Nanobody mutations against a Streptomyces phosphopantetheine attachment domain

The surface this nanobody covers on its target, a phosphopantetheine attachment domain protein from Streptomyces, is formed by two helical stretches, the loops that follow them and a segment near the N-terminus. It mixes hydrophobic side chains with glutamates and exposed backbone. All structures and outcomes here are computed predictions, and none comes from an assay.

Target: MAETGITESDVRQLLVAVGVSPATAGRDLDRSFEELGMDSLARIEIASRVMERFGVEVEEDLTAQETPAGMRQLVNQRLTEATA

Starting nanobody: QVKLEESGGGLVQAGGSLRLSCAASERPESIPNMAWFRQAPGAEREFVAVIVMAVGGTYYADSVKGRFTISRDNAKVTVYLQMNNLKREDTAVYFCAVRKLVYEGGRKYLEDYWGQGTQVTVSS

Predicted complex (target, then binder):
Amino acid sequence: MAETGITESDVRQLLVAVGVSPATAGRDLDRSFEELGMDSLARIEIASRVMERFGVEVEEDLTAQETPAGMRQLVNQRLTEATA
Amino acid sequence: QVKLEESGGGLVQAGGSLRLSCAASERPESIPNMAWFRQAPGAEREFVAVIVMAVGGTYYADSVKGRFTISRDNAKVTVYLQMNNLKREDTAVYFCAVRKLVYEGGRKYLEDYWGQGTQVTVSS
């Protein structure tokens, strides 16, 4: 299948944008946001950037236990949903 | 108030092709994704394809994978749906769906806008 939705690279760019080092963002995307050292403000900022760039709302879903890989999966799922 | 201009529908024989287009009269940064949905008579509206405008990522319904291609015009807020190898079950009204990013009162949120739809009819 040629579809990709948003990619791991897109997710890594979001992590770097909120202050995660490039080295850390280049590693395993299965570590929780808490394990990556992200506080609630960083998670809110990522959710804001997801809305701006991808058109998906995820703020309530990005708990401390959520992972960048899980976020990617959620965003790609929600791209297919009608909100009307 | 997003103004959408849809075009490209029509009558085509099974196995044929059509190309749909949808243009939004908005700034590129205010439209993070655009999609196509369709609704056959007596059925619920179903997702067909979506493209993320900033990065070009796409996603397709299983029923159209390999036959339909969504694409964008990098210079405009315009998306296309190339429909190849059309089947009778592709007959439906196709709707352009646009998500608009809105800033209001220090808050940001998404609004969905729908085109009026364009009929695609696939004959045997």
């Amino acid at each position: 299948m040629a579809e990709t939705g948003i990619t791991e690279s897109d997710v890594r760019q979001l992590l770097v944008a909120v202050g995660v080092s490039p080295a850390t963002a280049g590693r395993d995307l299965d570590r929780s946001f808490e394990e990556l050292g992200m506080d609630s403000l960083a998670r809110i900022e990522i959710a804001s950037r997801v809305m701006e760039r991808f058109g998906v709302e995820v703020e309530e879903d990005l708990t401390a236990q959520e992972t960048p890989a899980g976020m990617r999966q959620l965003v790609n799922q929600r791209l297919t949903e009608a909100t009307a | 108030q997003v103004k959408l201009e849809e075009s490209g529908g029509g009558l085509v024989q099974a196995g044929g092709s059509l190309r749909l287009s949808c243009a939004a009269s908005e700034r590129p940064e205010s439209i993070p994704n655009m999609a196509w949905f369709r609704q056959a008579p007596g059925a619920e509206r179903e997702f067909v394809a979506v493209i993320v405008m900033a990065v070009g990522g796409t996603y397709y319904a299983d029923s159209v994978k390999g036959r339909f291609t969504i694409s964008r015009d990098n210079a405009k807020v315009t998306v296309y749906l190339q429909m190849n190898n059309l089947k009778r079950e592709d007959t439906a009204v196709y709707f352009c769906a646009v998500r608009k990013l809105v800033y209001e009162g220090g808050r940001k949120y998404l609004e969905d806008y729908w085109g009026q739809g364009t009929q695609v009819t696939v004959s045997s």

Residues are numbered sequentially along each chain, with no antibody numbering scheme. Every mutation is in the binder, and each candidate is built on and compared with the running best, initially the starting nanobody.

The first candidate has alanine in place of Pro32, a CDR1 residue resting on the target's Phe54 and Gly55. It scores level with the start and is not kept. Alanine only grazes that patch, so the close fit of the proline ring seems dispensable.

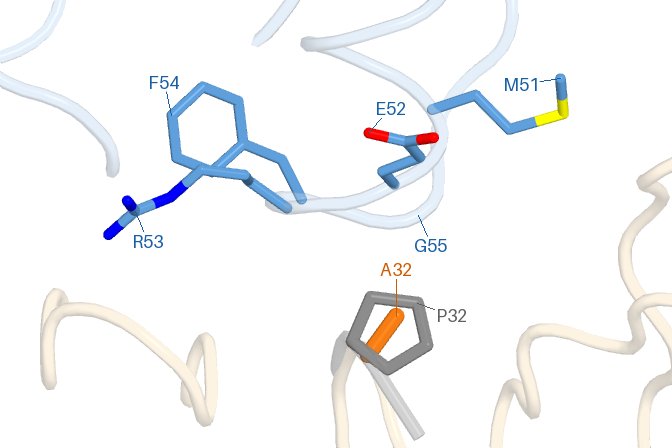
Alanine in place of Pro32 near the target's Phe54 and Gly55, with the old side chain gray, the new one orange and target residues blue. Throughout, dashed lines are the polar contacts of just the one model drawn; a bond that most other predictions lack is treated as absent in the text.

Next comes phenylalanine in place of Tyr109, in CDR3, which just brushes the target's Met51. Predicted binding is essentially unchanged, and tyrosine stays. The new ring lies loosely by the target's Met51 and Glu57, suggesting that the hydroxyl contributes little.

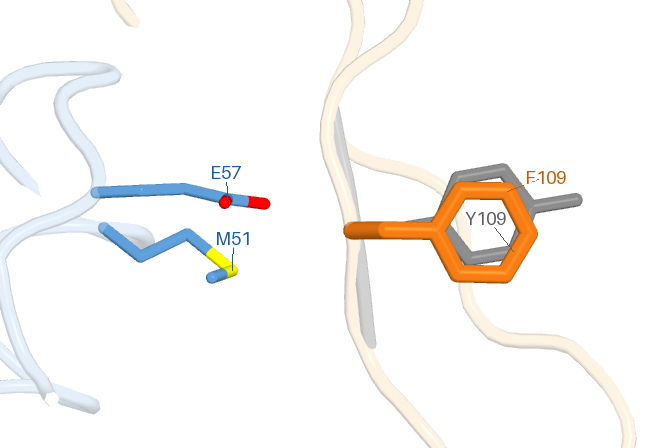
Phenylalanine in place of Tyr109, by the target's Met51 and Glu57.

Another candidate puts arginine in place of Lys108. This CDR3 lysine hydrogen-bonds to the target's Ser48, lies against Met51 and Glu52, and forms a salt bridge with the latter. The result is a tie, so lysine remains. Arginine gives up the methionine contact but keeps both polar links, which probably explains why either base serves.

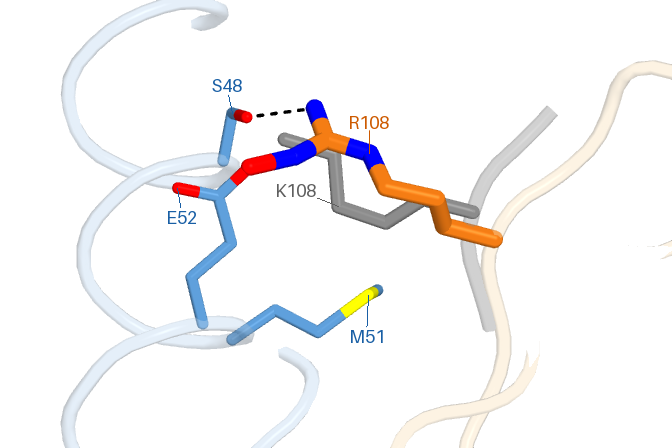
Arginine in place of Lys108, with the target's Ser48, Met51 and Glu52.

In CDR2, lysine in place of Val55 is combined with valine in place of Gly57 and alanine in place of Thr58. Val55 leans on the target's Phe54, Gly57 skims its Gly5, and Thr58 pairs backbone to backbone with its Thr4 and Gly5. The candidate scores far below the running best. No reliable binding position emerges, and the loss cannot be assigned to one mutation.

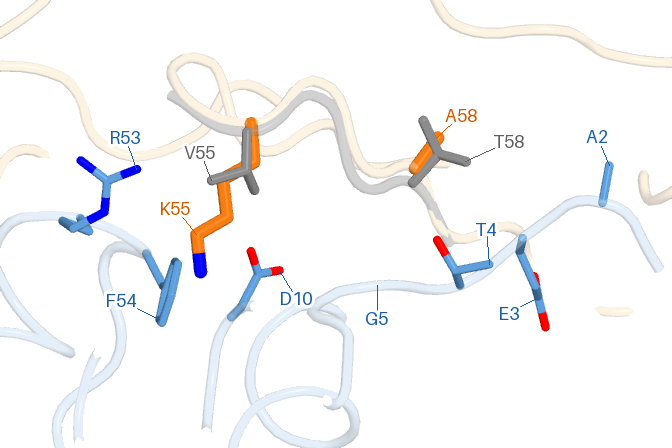
Alanine in place of Thr58 and lysine in place of Val55, laid onto the earlier pose by the target's Thr4, Gly5 and Phe54.

Asparagine in place of Asp112 alters a CDR3 residue that sits against the target's Thr83 and hydrogen-bonds to both its side chain and backbone. This is predicted to strengthen binding, and the candidate becomes the running best. Asparagine keeps the packing and side-chain bond but loses the backbone bond. Elsewhere, binder Phe37 meets the target's Glu81, and binder Lys65 forms a salt bridge with the target's Glu3. Shedding a negative charge without changing shape may suit this acidic surface.

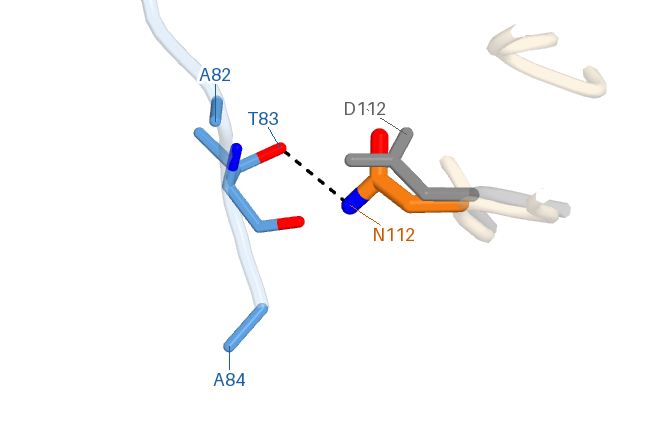
Asparagine in place of Asp112, beside the target's Ala82, Thr83 and Ala84.

With Asn112 carried forward, a candidate takes lysine in place of Gly57, aspartate in place of Tyr59 and arginine in place of Tyr103. The glycine lies near the target's Thr4 and Gly5, Tyr59 covers its Thr80, and Tyr103 hydrogen-bonds to its Glu52. Predicted binding weakens sharply. The model cannot place the binder with confidence; crowding at position 57 and the loss of two aromatic rings are both plausible causes.

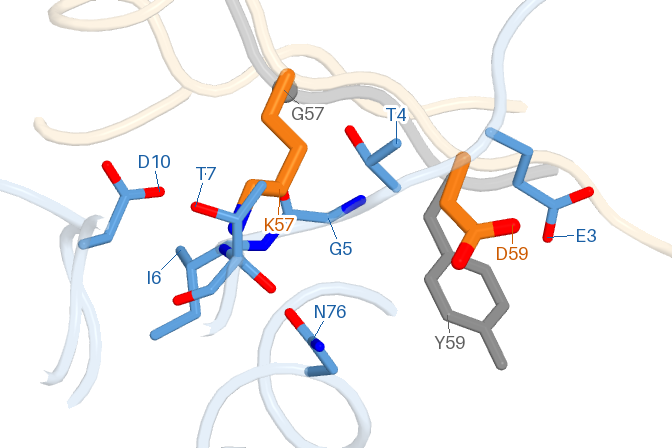
Aspartate in place of Tyr59 and lysine in place of Gly57, laid onto the earlier pose near the target's Thr4, Gly5 and Asn76.

Glutamine in place of Pro32 comes with tyrosine in place of Leu101 and histidine in place of Tyr109. The proline touches the target's Phe54 and Gly55, the CDR3 leucine fits against its Met51 and Glu52, and the tyrosine is peripheral. Together they score far below the running best. The pose is uncertain, and larger side chains may crowd this helix end, though none is tested alone.

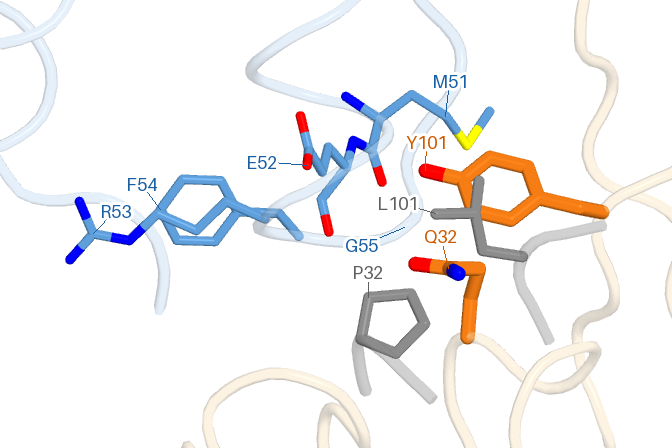
Glutamine in place of Pro32 and tyrosine in place of Leu101, along the target's Met51 through Gly55.

Threonine in place of Gly57 adds a branched side chain where the binder passes lightly over the target's Thr4 and Gly5. It is predicted to weaken binding greatly. Threonine presses on the target's Gly5 and the binder shifts, pulling its Pro32 off the target's Phe54 and its Asn33 and Val52 off the target's Leu79. One added contact appears to cost several central ones.

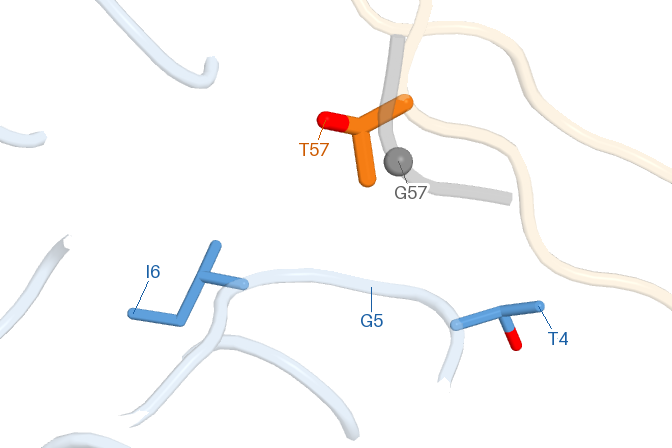
Threonine in place of Gly57, with the target's Thr4, Gly5 and Ile6.

Arginine in place of Tyr109 changes a residue only faintly in contact with the target's Met51 and Glu57. It scores on a par with the running best and is not adopted. Arginine forms no salt bridge with that glutamate, and binder Thr58 loses its backbone bond to the target's Thr4 at no evident cost. Position 109 seems too peripheral to matter much.

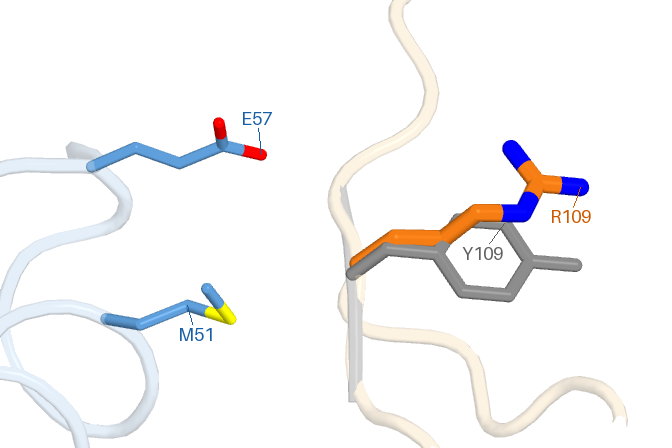
Arginine in place of Tyr109, near the target's Met51 and Glu57.

The next candidate has isoleucine in place of Val50, tyrosine in place of Thr58 and histidine in place of Leu110. Val50, in CDR2, contacts the target's Leu79, and Thr58 bonds to the backbone of its Ala2, Thr4 and Gly5. Leu110, in CDR3, spans the target's Met51, Gly55, Val56 and Glu57. This set scores far below the running best. No dependable complex is predicted, perhaps because added bulk and a polar ring disturb snug contacts.

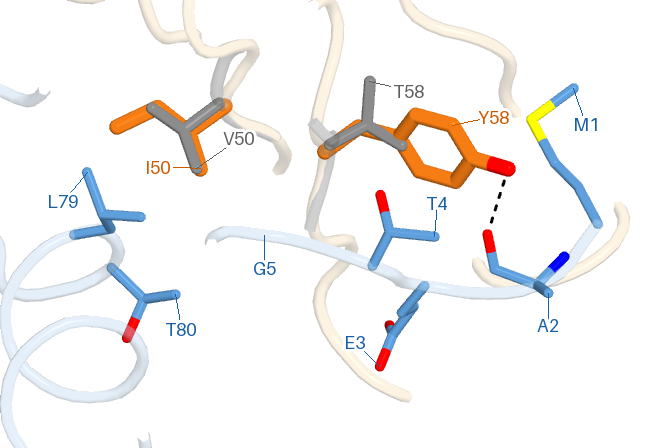
Tyrosine in place of Thr58 and isoleucine in place of Val50, with the target's Thr4, Gly5 and Leu79.

Glycine in place of Arg99 removes a CDR3 side chain that hydrogen-bonds to the backbone of the target's Leu79 and Glu81. A large weakening of binding is predicted. Glycine makes no lasting contact, and binder Asn33 loses its hold on the target's Gly55 and Leu79, despite new contacts from binder Phe37 and Val55. Arginine likely anchors the binder by reaching the free carbonyls at the end of a helix.

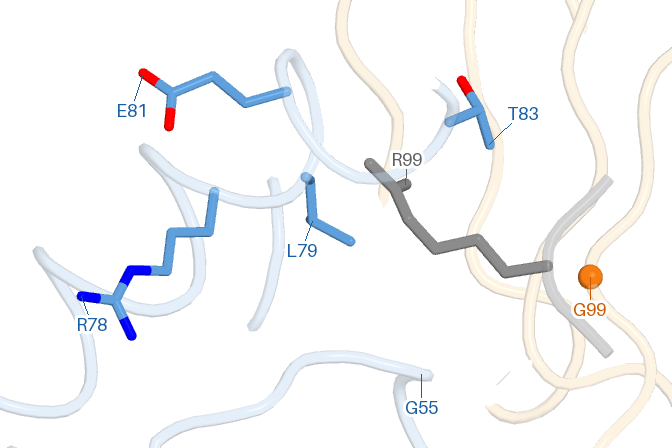
Glycine in place of Arg99, facing the target's Arg78, Leu79 and Glu81.

Serine in place of Asn33 shortens a CDR1 residue that bonds to the backbone of the target's Phe54 and Gly55 while touching its Leu79. The candidate scores far below the running best. It has no trustworthy pose, and serine is probably too short to bridge these two parts of the target.

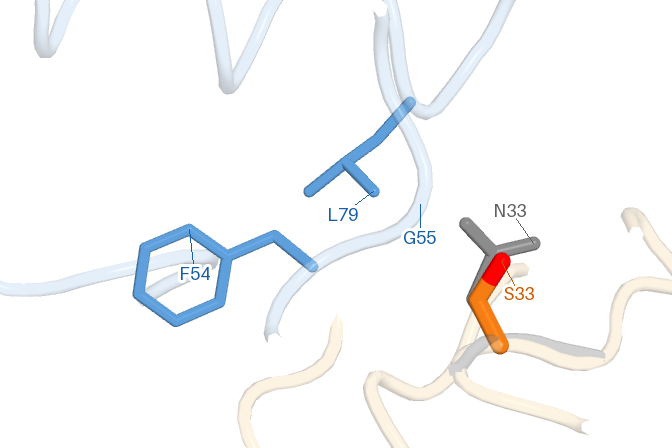
Serine in place of Asn33, laid onto the earlier pose by the target's Phe54, Gly55 and Leu79.

Isoleucine in place of Asn33 is then joined by isoleucine in place of Thr58 and arginine in place of Tyr59. The first two original residues bond to target backbone, and the tyrosine covers the target's Thr80. Binding is predicted to weaken severely. The binder finds no settled position. Isoleucine's side chain cannot supply asparagine's hydrogen bonds, although the other mutations may contribute.

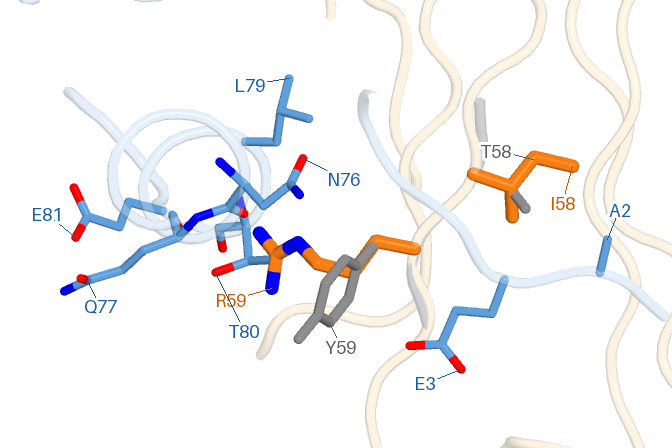
Arginine in place of Tyr59 and isoleucine in place of Thr58, laid onto the earlier pose near the target's Ala2, Asn76 and Thr80.

Glutamate in place of Gly57 brings a charged side chain to the light contact with the target's Thr4 and Gly5. This scores far below the running best, with no credible pose. Since neutral threonine also fares poorly, lack of room or a need for glycine's backbone flexibility is a likelier explanation than charge alone.

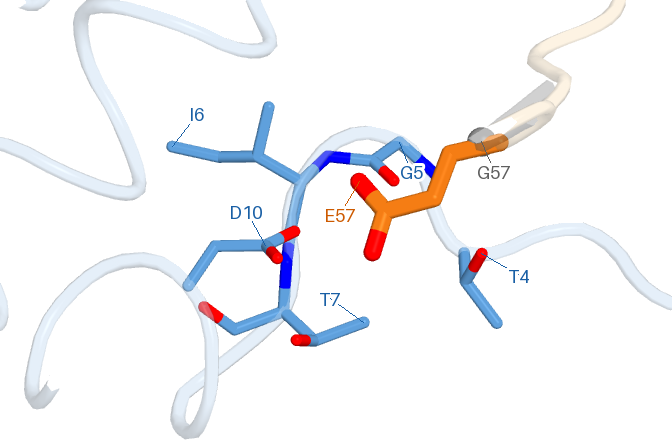
Glutamate in place of Gly57, laid onto the earlier pose near the target's Thr4, Gly5 and Asp10.

A further candidate carries methionine in place of Gly57, arginine in place of Leu101 and asparagine in place of Tyr103. The originals respectively skim the target's Thr4 and Gly5, rest on its Met51 and Glu52, and bond to its Glu52. Predicted binding is much weaker. In a shifted pose, methionine reaches the target's Phe54 and arginine pairs with its Glu57, while Asn103 makes no steady contact. Binder Asn33 loses the target's Phe54 and Leu79, which the new salt bridge apparently cannot offset.

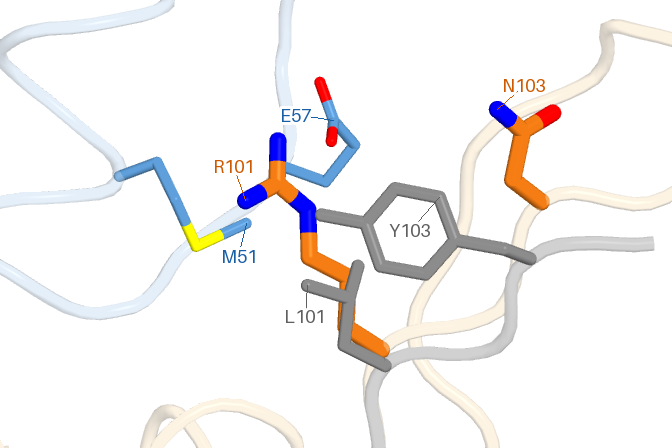
Arginine in place of Leu101 and asparagine in place of Tyr103, with the old binder laid onto the new pose by the target's Met51 and Glu57.

Tyrosine in place of Asn112 replaces the amide that touches and hydrogen-bonds to the target's Thr83. It scores far below the running best. No convincing pose remains, suggesting that neutrality is not enough and the residue must also be compact.

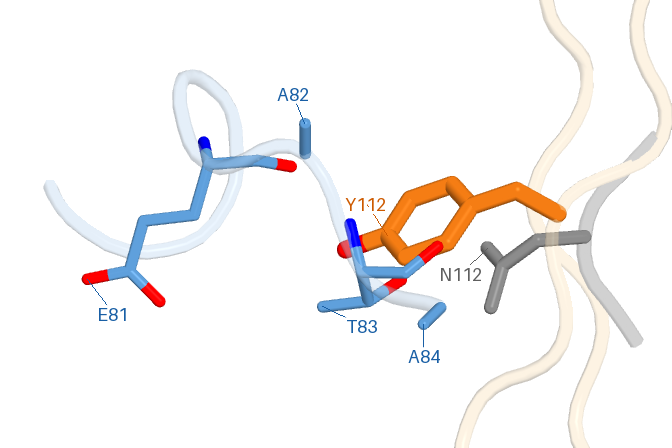
Tyrosine in place of Asn112, laid onto the earlier pose beside the target's Ala82 and Thr83.

Another candidate puts serine in place of each of Pro32, Thr58 and Leu101. These contact the target's Phe54 and Gly55, its N-terminal backbone, and its Met51 and Glu52, respectively. The combination is predicted to weaken binding substantially. Ser32 gains bonds to the backbone of the target's Met51 and Glu52, and Ser58 keeps the backbone pairing. However, Ser101 touches only the methionine, and binder Tyr103 and Lys108 lose contacts with the target's Glu52. A looser grip around that glutamate may explain the drop.

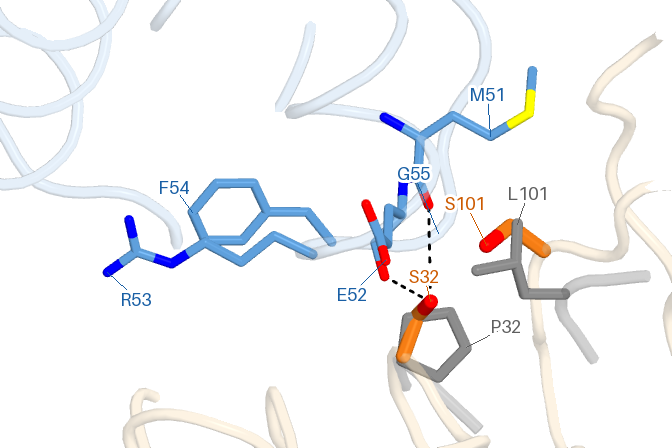
Serine in place of Pro32 and Leu101, along the target's Met51 through Gly55.

Aspartate in place of Asn33 accompanies phenylalanine in place of both Leu101 and Tyr109. Asn33 bridges the target's Phe54, Gly55 and Leu79, Leu101 lies on its Met51 and Glu52, and Tyr109 hardly engages it. The candidate scores far below the running best and cannot be placed reliably. Phe109 made no difference earlier, so suspicion falls on the bulkier Phe101 or on aspartate, which cannot donate hydrogen bonds to backbone carbonyls.

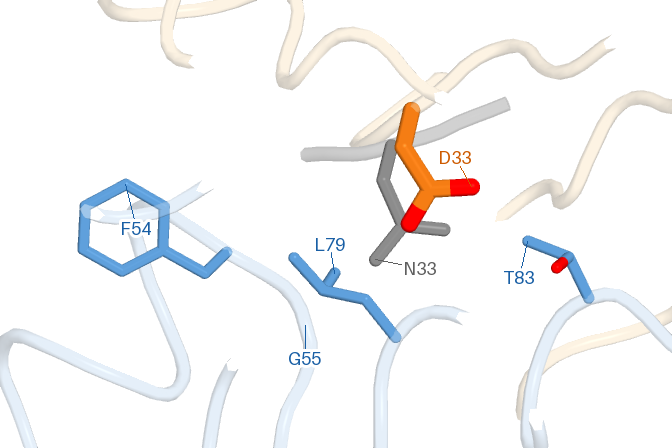
Aspartate in place of Asn33, with the target's Phe54, Gly55 and Leu79.

Back in CDR2, a candidate has isoleucine in place of Val52, leucine in place of Ala54 and threonine in place of Val55. Val52 sits against the target's Phe54 and Leu79, Ala54 grazes its Arg53, and Val55 now only brushes its Asp10, Arg53 and Phe54. The candidate scores above the running best and replaces it. Isoleucine keeps valine's contacts and extends to the target's Gly5 and Ile6, leucine settles against its Arg53, and threonine stays marginal. Binder Tyr59 also reaches the target's Thr4. Fuller hydrophobic packing is a likely reason, though no mutation can be credited individually.

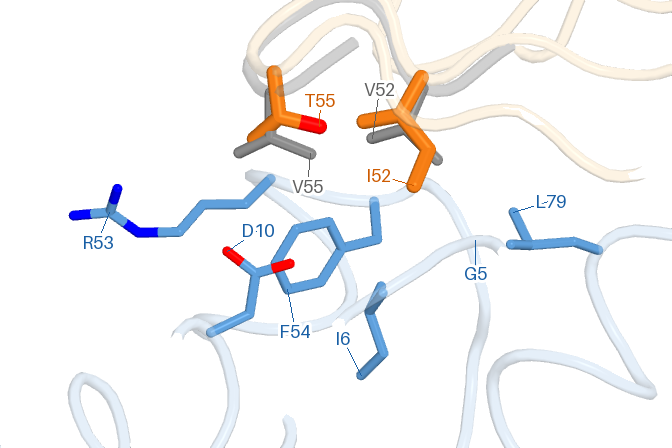
Isoleucine in place of Val52 and threonine in place of Val55, with the target's Gly5, Ile6, Phe54 and Leu79.

That candidate is the overall best, carrying Ile52, Leu54, Thr55 and Asn112. It scores far above the start, with a confidently predicted interface.

Final nanobody: QVKLEESGGGLVQAGGSLRLSCAASERPESIPNMAWFRQAPGAEREFVAVIIMLTGGTYYADSVKGRFTISRDNAKVTVYLQMNNLKREDTAVYFCAVRKLVYEGGRKYLENYWGQGTQVTVSS

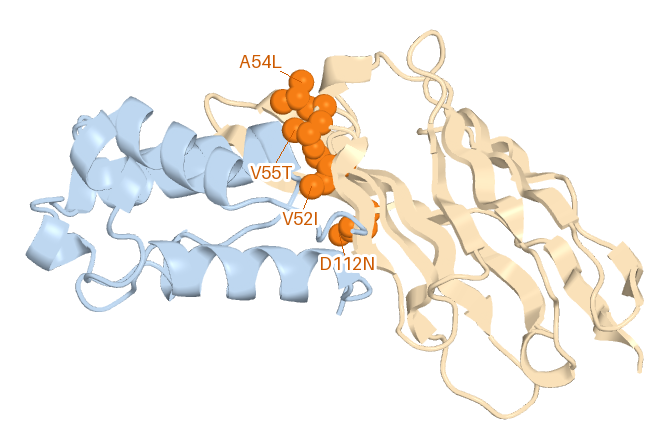
The final complex, with the target pale blue, the binder pale orange and side chains that differ from the start as orange spheres.

The predictions favor a binder that covers the target's Phe54 and Leu79 with aliphatic residues, here Val50 and Ile52, with Leu54 against the neighboring Arg53. They favor hydrogen-bond donors for the exposed backbone at both helix ends, from binder Asn33 and Arg99, and a compact, neutral residue at binder position 112 beside the target's Thr83. Around the target's Met51 and Glu52, the best design retains Leu101, Leu110, Tyr103 and a basic residue at 108, although only the last is tested alone. Its Phe37, Phe47, Tyr59 and Trp114 provide aromatic cover for the target's Thr80 through Ala82.

Binder Gly57 is best left as glycine, beside the backbone pairing between binder Thr58 and the target's Gly5. The models tolerate alanine at binder position 32 and phenylalanine or arginine at 109. They disfavor shortening Asn33 or Arg99, a bulky ring at 112, and new contacts that come at the price of shifting the binder off the target's Phe54 and Leu79.